# Fitting a nanobody to a DUF6916 domain

A binder for this site had to cover greasy side chains on exposed strands while also satisfying the amides, charges and backbone groups around them. Burying a hydrophobic surface is favorable, but burying a polar group without a partner is costly. The target was a DUF6916 domain-containing protein from Sphingomonadales, and the binder was a 118-residue nanobody.

Target sequence: MSDLTVDDFAVGEDYSVGAAEGLVLHLDLVQPLPQAVREGGGFRLEFVGPTAPVLPQAIYALSRDGEQRDIFLVPVARDARGVRYEAIFN

Starting nanobody: EVQLVESGGGLVQPGGSLRLSCTASGMIYGIISMGWYRQAPGNQRELAATISRYDLPTYADSVKGRFTISRDKNTVYLQMNSLKPEDTAVYYCHLLLRLPGASLGPYWGQGTQVTVSS

Computed backbone of the complex, before any changes:
């Protein structure tokens, strides 16, 4: 069980994906989910990555500043900025 | 309670086609994705194809160009063309949804056998 909270993430942070050499995800949205059951409050993240490849939904090791976190990502949309992924912490 | 009703499996010759369908019913608030995972004997369950709430499809490399996923409201379809013996597996409908005040849960169908043999 992760102890992550909404305060562990900030818009503008970049994460590398451990299984995908050179792939960087940009954290574009951090949104509280006050009705979630998660201790410390639930939250939702949106990441933007390159237009290709589209990562299938799975748990990915996301790394920043020497810290690695296993996060379940779901590709939800593709637009001019790239592929948008959602992570939900309930 | 959420229910998934699957159909469309069966026995087909190599090169043939099948179309799977899965309809989600019950208390559906927010679909995140729907799709299909498959499991061959002795293997782990693997993603075959998914489609997001905004209709963005993804595919396993092994099925790209042969399988097409589509969605109409709460029903997801998997068109499987140019079937090969290695596509033989139980195909499980997969629903990921957000429920108010509850854990995000994957929901799974009962499984539909697809057999590709001469």
């Amino acid at each position: 069980m992760s102890d992550l909270t909404v305060d562990d993430f900030a818009v503008g942070e970049d994460y590398s994906v451990g299984a995908a050499e050179g792939l960087v995800l940009h954290l574009d949205l951090v949104q509280p989910l006050p009705q979630a059951v998660r201790e410390g409050g639930g939250f939702r993240l949106e990441f933007v990555g390159p237009t290709a490849p589209v990562l299938p939904q799975a748990i990915y090791a996301l790394s920043r500043d020497g810290e690695q976190r296993d996060i379940f990502l779901v590709p939800v949309a593709r637009d001019a900025r790239g592929v948008r992924y959602e992570a939900i912490f309930n | 309670e959420v229910q998934l009703v699957e159909s469309g499996g069966g026995l087909v010759q190599p090169g043939g086609s099948l179309r799977l369908s899965c309809t989600a019913s019950g208390m559906i608030y927010g679909i995140i994705s729907m799709g299909w995972y498959r499991q061959a004997p002795g293997n782990q369950r693997e993603l075959a194809a998914t489609i997001s709430r905004y209709d963005l499809p993804t595919y396993a490399d092994s099925v790209k160009g042969r399988f097409t996923i589509s969605r109409d409201k709460n029903t997801v379809y998997l068109q499987m063309n140019s079937l090969k013996p290695e596509d033989t597996a139980v195909y499980y409908c997969h629903l990921l949804l957000r429920l108010p005040g509850a854990s995000l849960g994957p929901y799974w169908g009962q499984g539909t056998q697809v057999t590709v043999s001469s």

All structures and outcomes here were computed, and none was tested experimentally. Numbering runs sequentially along each chain rather than following an antibody scheme. Target residues are labelled as such, and all others belong to the binder. Each trial was made from the best design so far, called the reference.

## Trial 1: S33G+L56D+L96F+G101R

Versus the starting design, S33G+L56D+L96F+G101R was predicted to bind far worse. S33 in CDR1 had hydrogen-bonded to target Q57, and L56 in CDR2 had lain against target P75 through R78. In CDR3, L96 had met target F72, while G101 grazed target Q35 and V37. The variant could not be placed reliably, and no single substitution could be blamed.

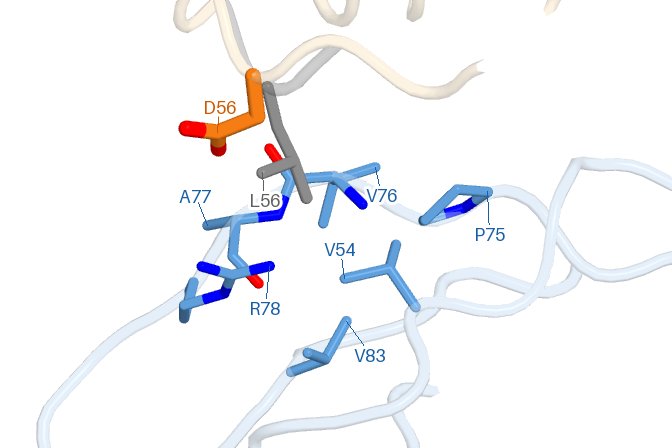
L56D overlaid on the earlier pose near target P75 through R78, with the old side chain gray, the new one orange and target residues blue. The close-ups each come from a single predicted structure, whose polar contacts are dashed; the text counts only contacts that most of the models share.

## Trial 2: T58I+L96R+G101F+L104A

The predicted change in binding for T58I+L96R+G101F+L104A was a large decrease. T58 in CDR2 had rested on target P56 and P75, and L104 in CDR3 had brushed target I88 and N90. No dependable complex emerged. Putting a charge at 96, beside target F72, was one plausible cost among four changes.

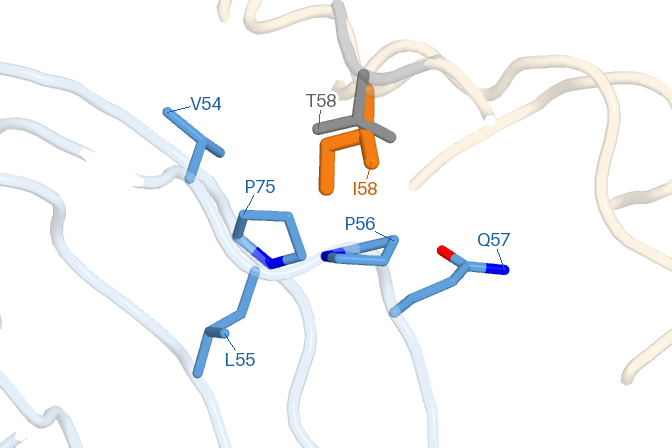
T58I overlaid on the earlier pose near target P56 and P75.

## Trial 3: S33G

With S33G alone, modelled affinity fell far below the reference, and the pose became uncertain. Glycine has no hydroxyl to offer target Q57, which suggested that this hydrogen bond was an anchor. This substitution alone could have accounted for trial 1.

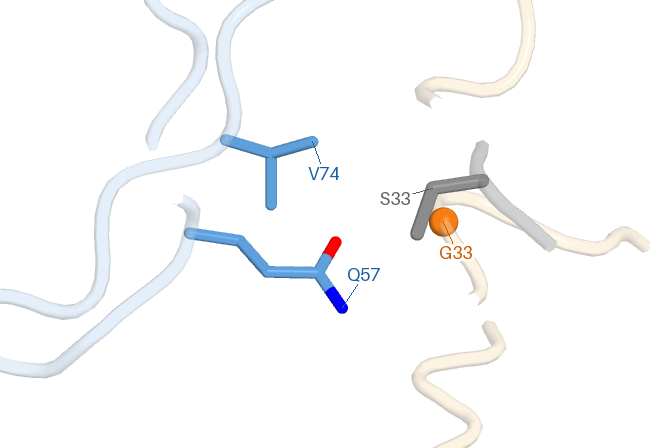
S33G beside target Q57 and V74.

## Trial 4: R98I

Under R98I, predicted affinity hardly moved. R98 in CDR3 had formed a salt bridge with target E86 while lying against the like-charged target R44. Isoleucine packed on target I88 instead, and R53 in CDR2 took over both charge interactions, perhaps explaining the even result. The starting design remained the reference.

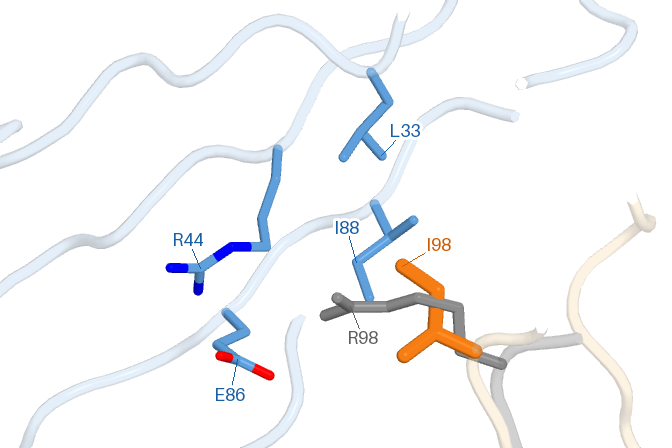
R98I among target R44, E86 and I88.

## Trial 5: A102G

The A102G variant gained predicted affinity and became the reference. The backbone of A102 in CDR3 had hydrogen-bonded to target N90. Glycine only skimmed target L33, I88 and N90, but neighboring S103 gained a hydrogen bond to target N90. Added flexibility may have let the loop settle differently.

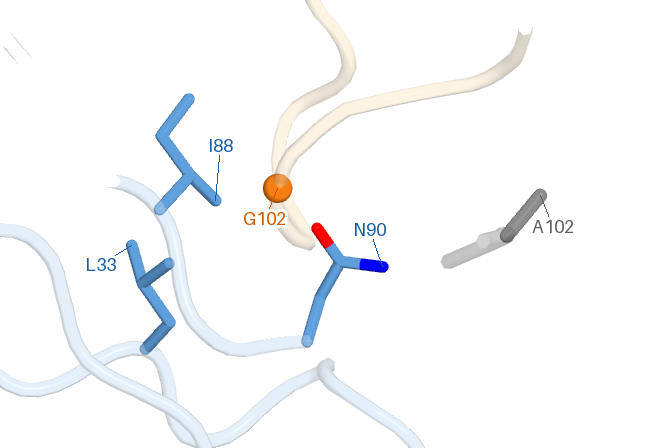
A102G near target L33, I88 and N90, with the old binder overlaid on the new pose.

## Trial 6: L56F

The L56F change decreased the binder's predicted affinity. Phenylalanine kept leucine's contacts with target P75 through R78 and reached target V54 and V83, while I32 in CDR1 picked up target I88. These added contacts did not explain the loss, and L56 stayed.

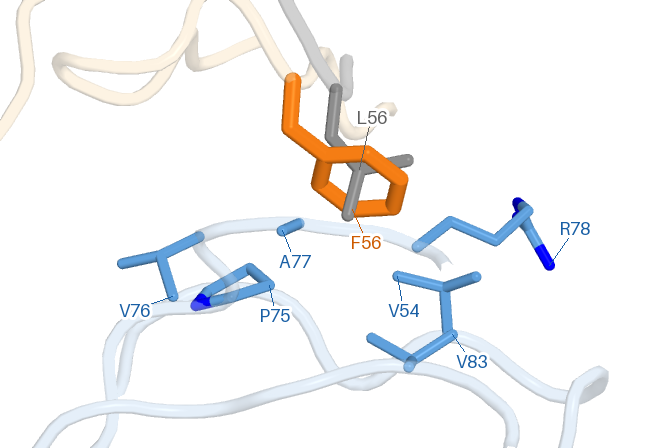
L56F among target V54, P75 through R78 and V83.

## Trial 7: S33K

Versus the reference, S33K was predicted to bind far worse, with no trustworthy pose. Lysine can donate hydrogen bonds, but it is long and charged. Together with S33G, this suggested that target Q57 needed a short polar partner here.

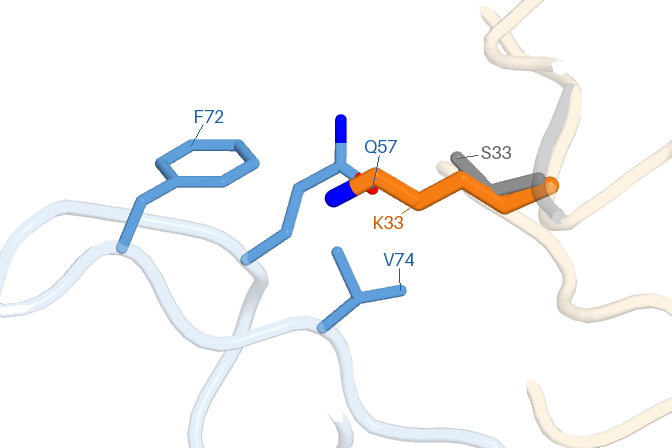
S33K overlaid on the earlier pose near target Q57, F72 and V74.

## Trial 8: P100H

The computed effect of P100H on binding was a large decrease. Proline in CDR3 had lightly touched target L33 and Q35, and histidine kept only the latter contact. So small a difference explained little, although proline's rigid ring may have been shaping the loop.

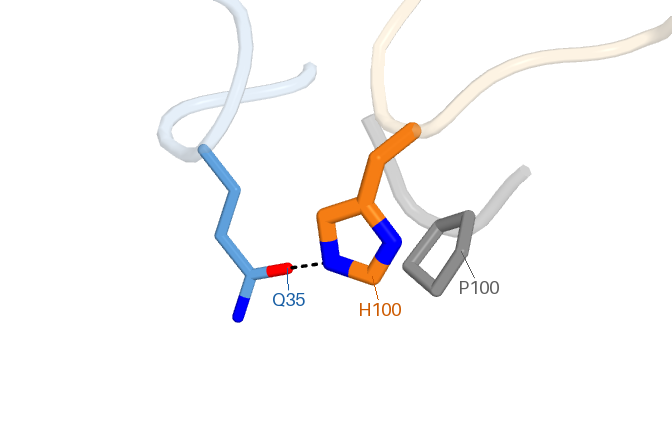
P100H beside target Q35.

## Trial 9: S52L+L56F+G101Y+S103D

With S52L+L56F+G101Y+S103D, modelled affinity dropped far below the reference, and no reliable complex formed. S52 in CDR2 had hydrogen-bonded to the backbone of target V76, which a leucine side chain cannot do. S103 had engaged target I88 and N90, and both 56 and 101 grew bulkier, so the cause stayed unresolved.

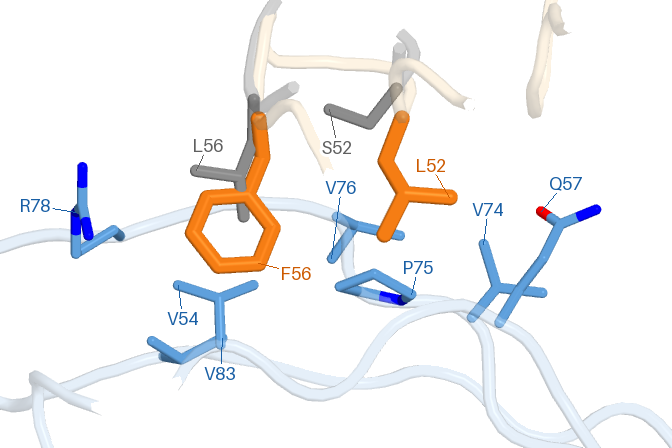
L56F and S52L overlaid on the earlier pose near target V74, P75 and V76.

## Trial 10: R98P

Under R98P, predicted affinity moved sharply downward, and the binder's placement became uncertain. The salt bridge to target E86 was no longer possible, but isoleucine had been tolerated without it. Proline's restriction of the CDR3 backbone was a likelier cause.

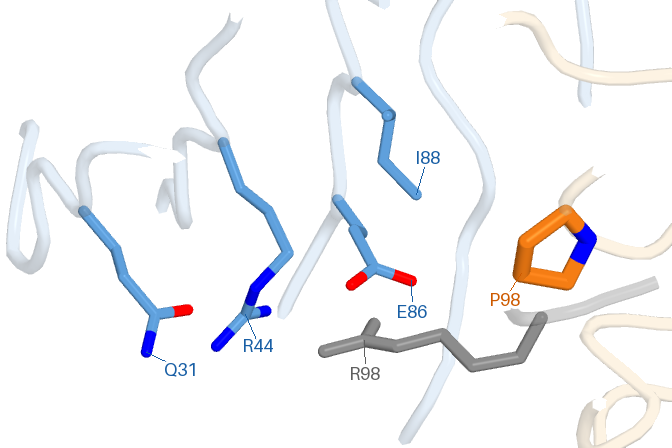
R98P overlaid on the earlier pose near target R44, E86 and I88.

## Trial 11: L56I

The L56I variant suffered a large loss of predicted affinity and had no convincing pose. Isoleucine is as hydrophobic as leucine but branches closer to the backbone, a shape that may have fitted poorly against target P75 through R78.

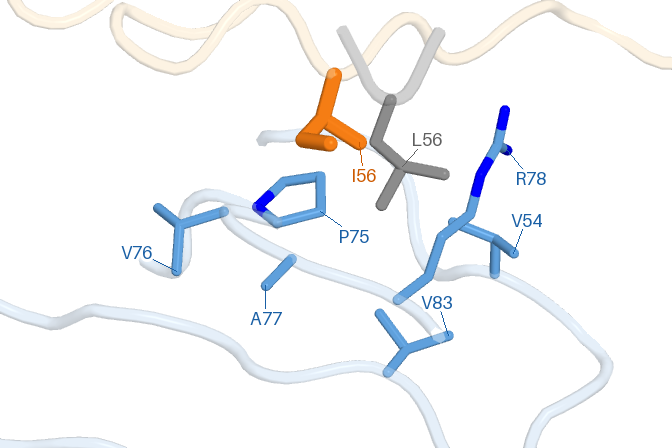
L56I near target P75 through R78.

## Trial 12: L56M

The L56M change greatly decreased predicted affinity, again leaving the pose unresolved. Methionine is unbranched and flexible, so branching could not explain both results. The patch at target P75 through R78 seemed to demand a particular shape as well as hydrophobicity.

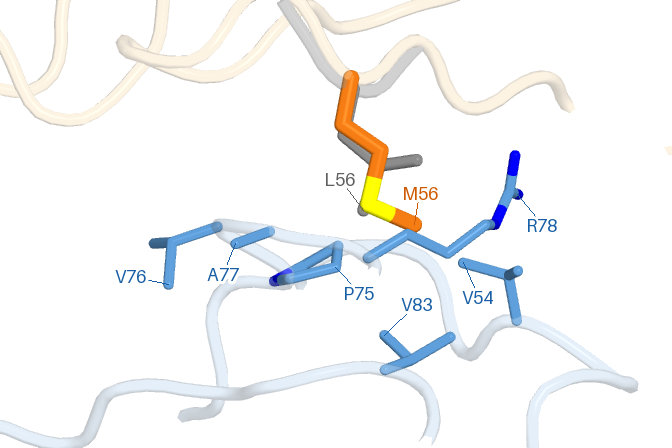
L56M near target P75 through R78.

## Trial 13: R98K

Versus the reference, R98K was predicted to bind far worse. Lysine kept the charge but held no stable contact, losing the bridge to target E86. L104 gained packing on target I88, while S103 lost a hydrogen bond to target N90. Charge alone apparently did not suffice, and unlike isoleucine, lysine supplied no packing in exchange.

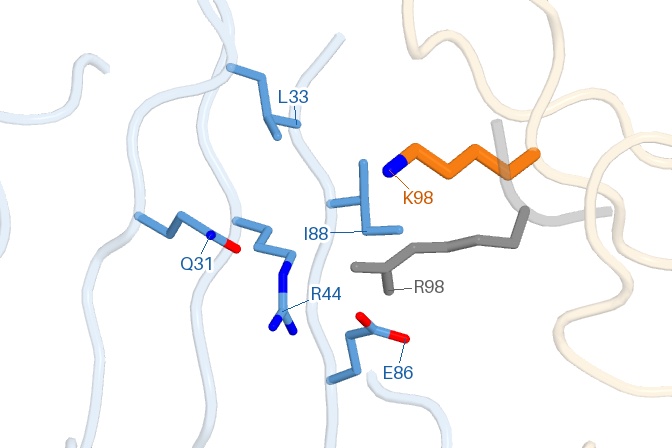
R98K among target R44, E86 and I88.

## Trial 14: G101L

The predicted change in binding for G101L was a decrease. Glycine had lightly touched target L33, Q35, A36 and N90, whereas leucine packed on target Q35 alone. This largely polar spot may have favored a close backbone approach over a greasy side chain.

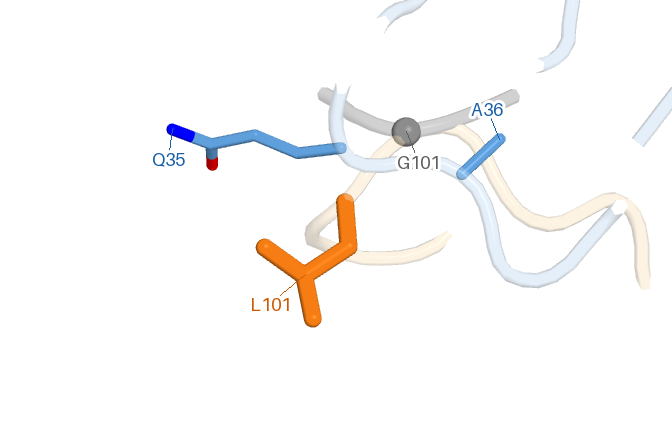
G101L beside target Q35 and A36.

## Trial 15: S103E

With S103E, modelled affinity increased, and the variant became the reference, carrying A102G forward. Glutamate retained serine's packing on target I88 and its backbone hydrogen bond to target N90, but lost the side-chain bond. No new salt bridge appeared, and the contacts left the gain unexplained.

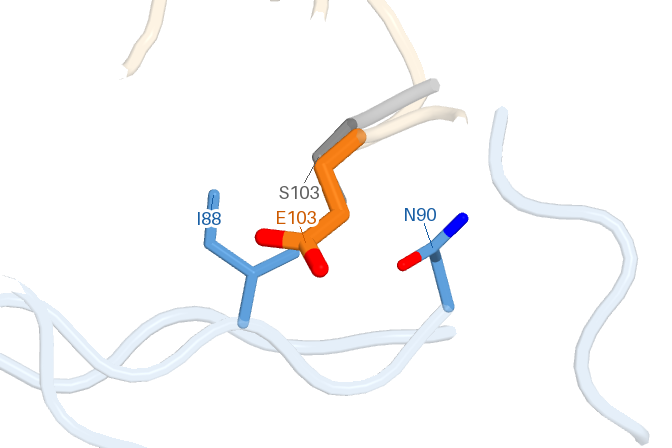
S103E beside target I88 and N90.

## Trial 16: I32Y+H94R+P100T+G101V

Under I32Y+H94R+P100T+G101V, predicted affinity moved steeply downward, with no credible pose. I32 had packed on target V74, and H94 in CDR3 had hydrogen-bonded to target Q57 in the starting design and the reference. Both became larger, while the proline and glycine near target Q35 were replaced. Any of these could have contributed.

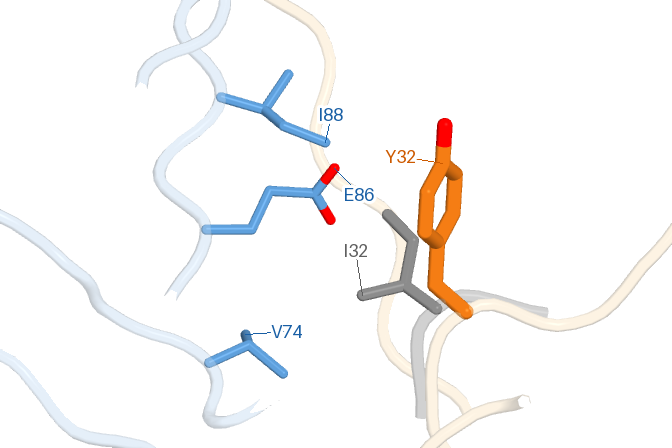
I32Y overlaid on the earlier pose near target V74, E86 and I88.

## Trial 17: S33T+L56F+T58V+G102E

The S33T+L56F+T58V+G102E variant gained predicted affinity and became the reference. T33 kept a hydroxyl and the hydrogen bond to target Q57. F56 added target V54 and V83 to leucine's contacts, and V58 added target V54 to threonine's, suggesting a more continuous hydrophobic surface. The backbone of E102 bonded to target N90, while E103 left target I88.

R98 also shifted away from target R44 and E86. It now packed on target L33 and hydrogen-bonded to target N90 and the backbone of target P34. This trial alone could not divide the credit.

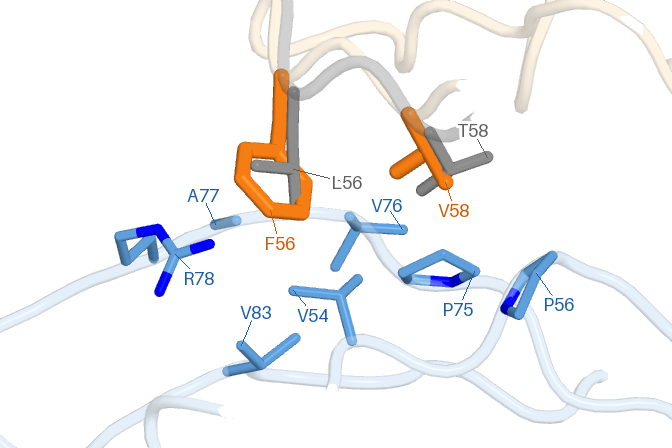
L56F and T58V among target V54, P56, P75 and V83.

## Trial 18: F56L

The F56L change decreased predicted affinity, so F56 stayed. Leucine lost target V54 and V83, V58 lost target V54, and R98 lost both new hydrogen bonds. New packing of L96 on target V74 and R98 on target I88 apparently did not compensate. Phenylalanine thus helped here despite hurting in trial 6, so its value depended on the other substitutions, possibly nearby T58V.

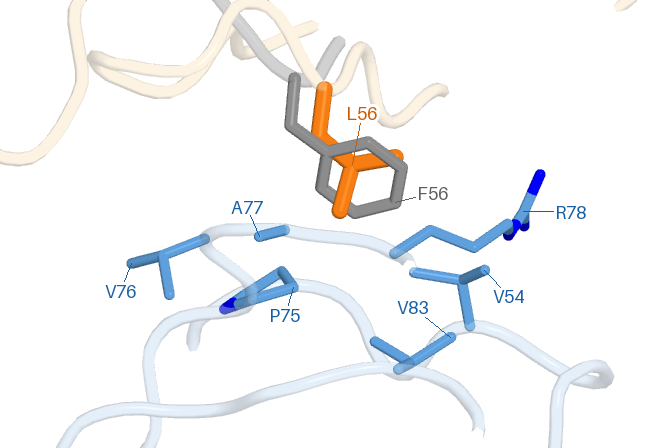
F56L among target V54, P75 through R78 and V83.

## Trial 19: T50A+F56V+P100A+L104M

Versus the reference, T50A+F56V+P100A+L104M was predicted to bind far worse and could not be positioned reliably. T50 in CDR2 had packed on target Q57, F56 on the patch around target V76, P100 on target Q35 and L104 on target I88. Shrinking three of these side chains probably cost packing, though none was isolated.

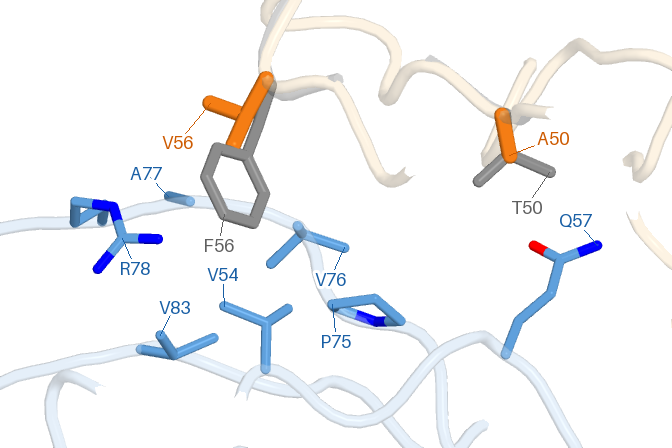
F56V and T50A overlaid on the earlier pose near target Q57 and P75 through R78.

## The final design

The best design came from trial 17 and differed from the start by S33T+L56F+T58V+A102E+S103E. It was predicted to bind far better than the starting nanobody, with a confidently modelled interface.

Final nanobody: EVQLVESGGGLVQPGGSLRLSCTASGMIYGIITMGWYRQAPGNQRELAATISRYDFPVYADSVKGRFTISRDKNTVYLQMNSLKPEDTAVYYCHLLLRLPGEELGPYWGQGTQVTVSS

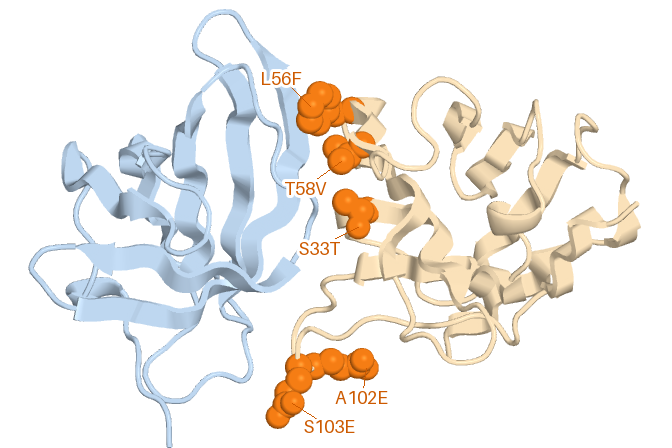
The final complex, with the target pale blue, the binder pale orange and side chains that differ from the start as orange spheres.

## What this target wants

The predictions favored a small hydroxyl side chain at 33 for target Q57, which framework Y37 also hydrogen-bonded and L47 and T50 flanked. Along the target's strands, the final model had S52 bonded to the backbone of target V76, with hydrophobic I32, L96 and L104 covering target V74, F72 and I88, though these were never varied alone. F56 was favored in the company of T33, V58, E102 and E103, while leucine was preferred in the earlier setting.

In CDR3, the favored design kept P100 and G101 against target Q35 and offered target N90 hydrogen bonds from R98 and the backbones of L99 and E102. Glutamate was preferred to serine at 103, and R53 supplied the salt bridge to target E86.

The predictions argued against glycine or lysine at 33, isoleucine or methionine at 56, proline or lysine at 98, histidine at 100 and leucine at 101. Even conservative substitutions could be costly, and extra contacts did not guarantee better predicted binding.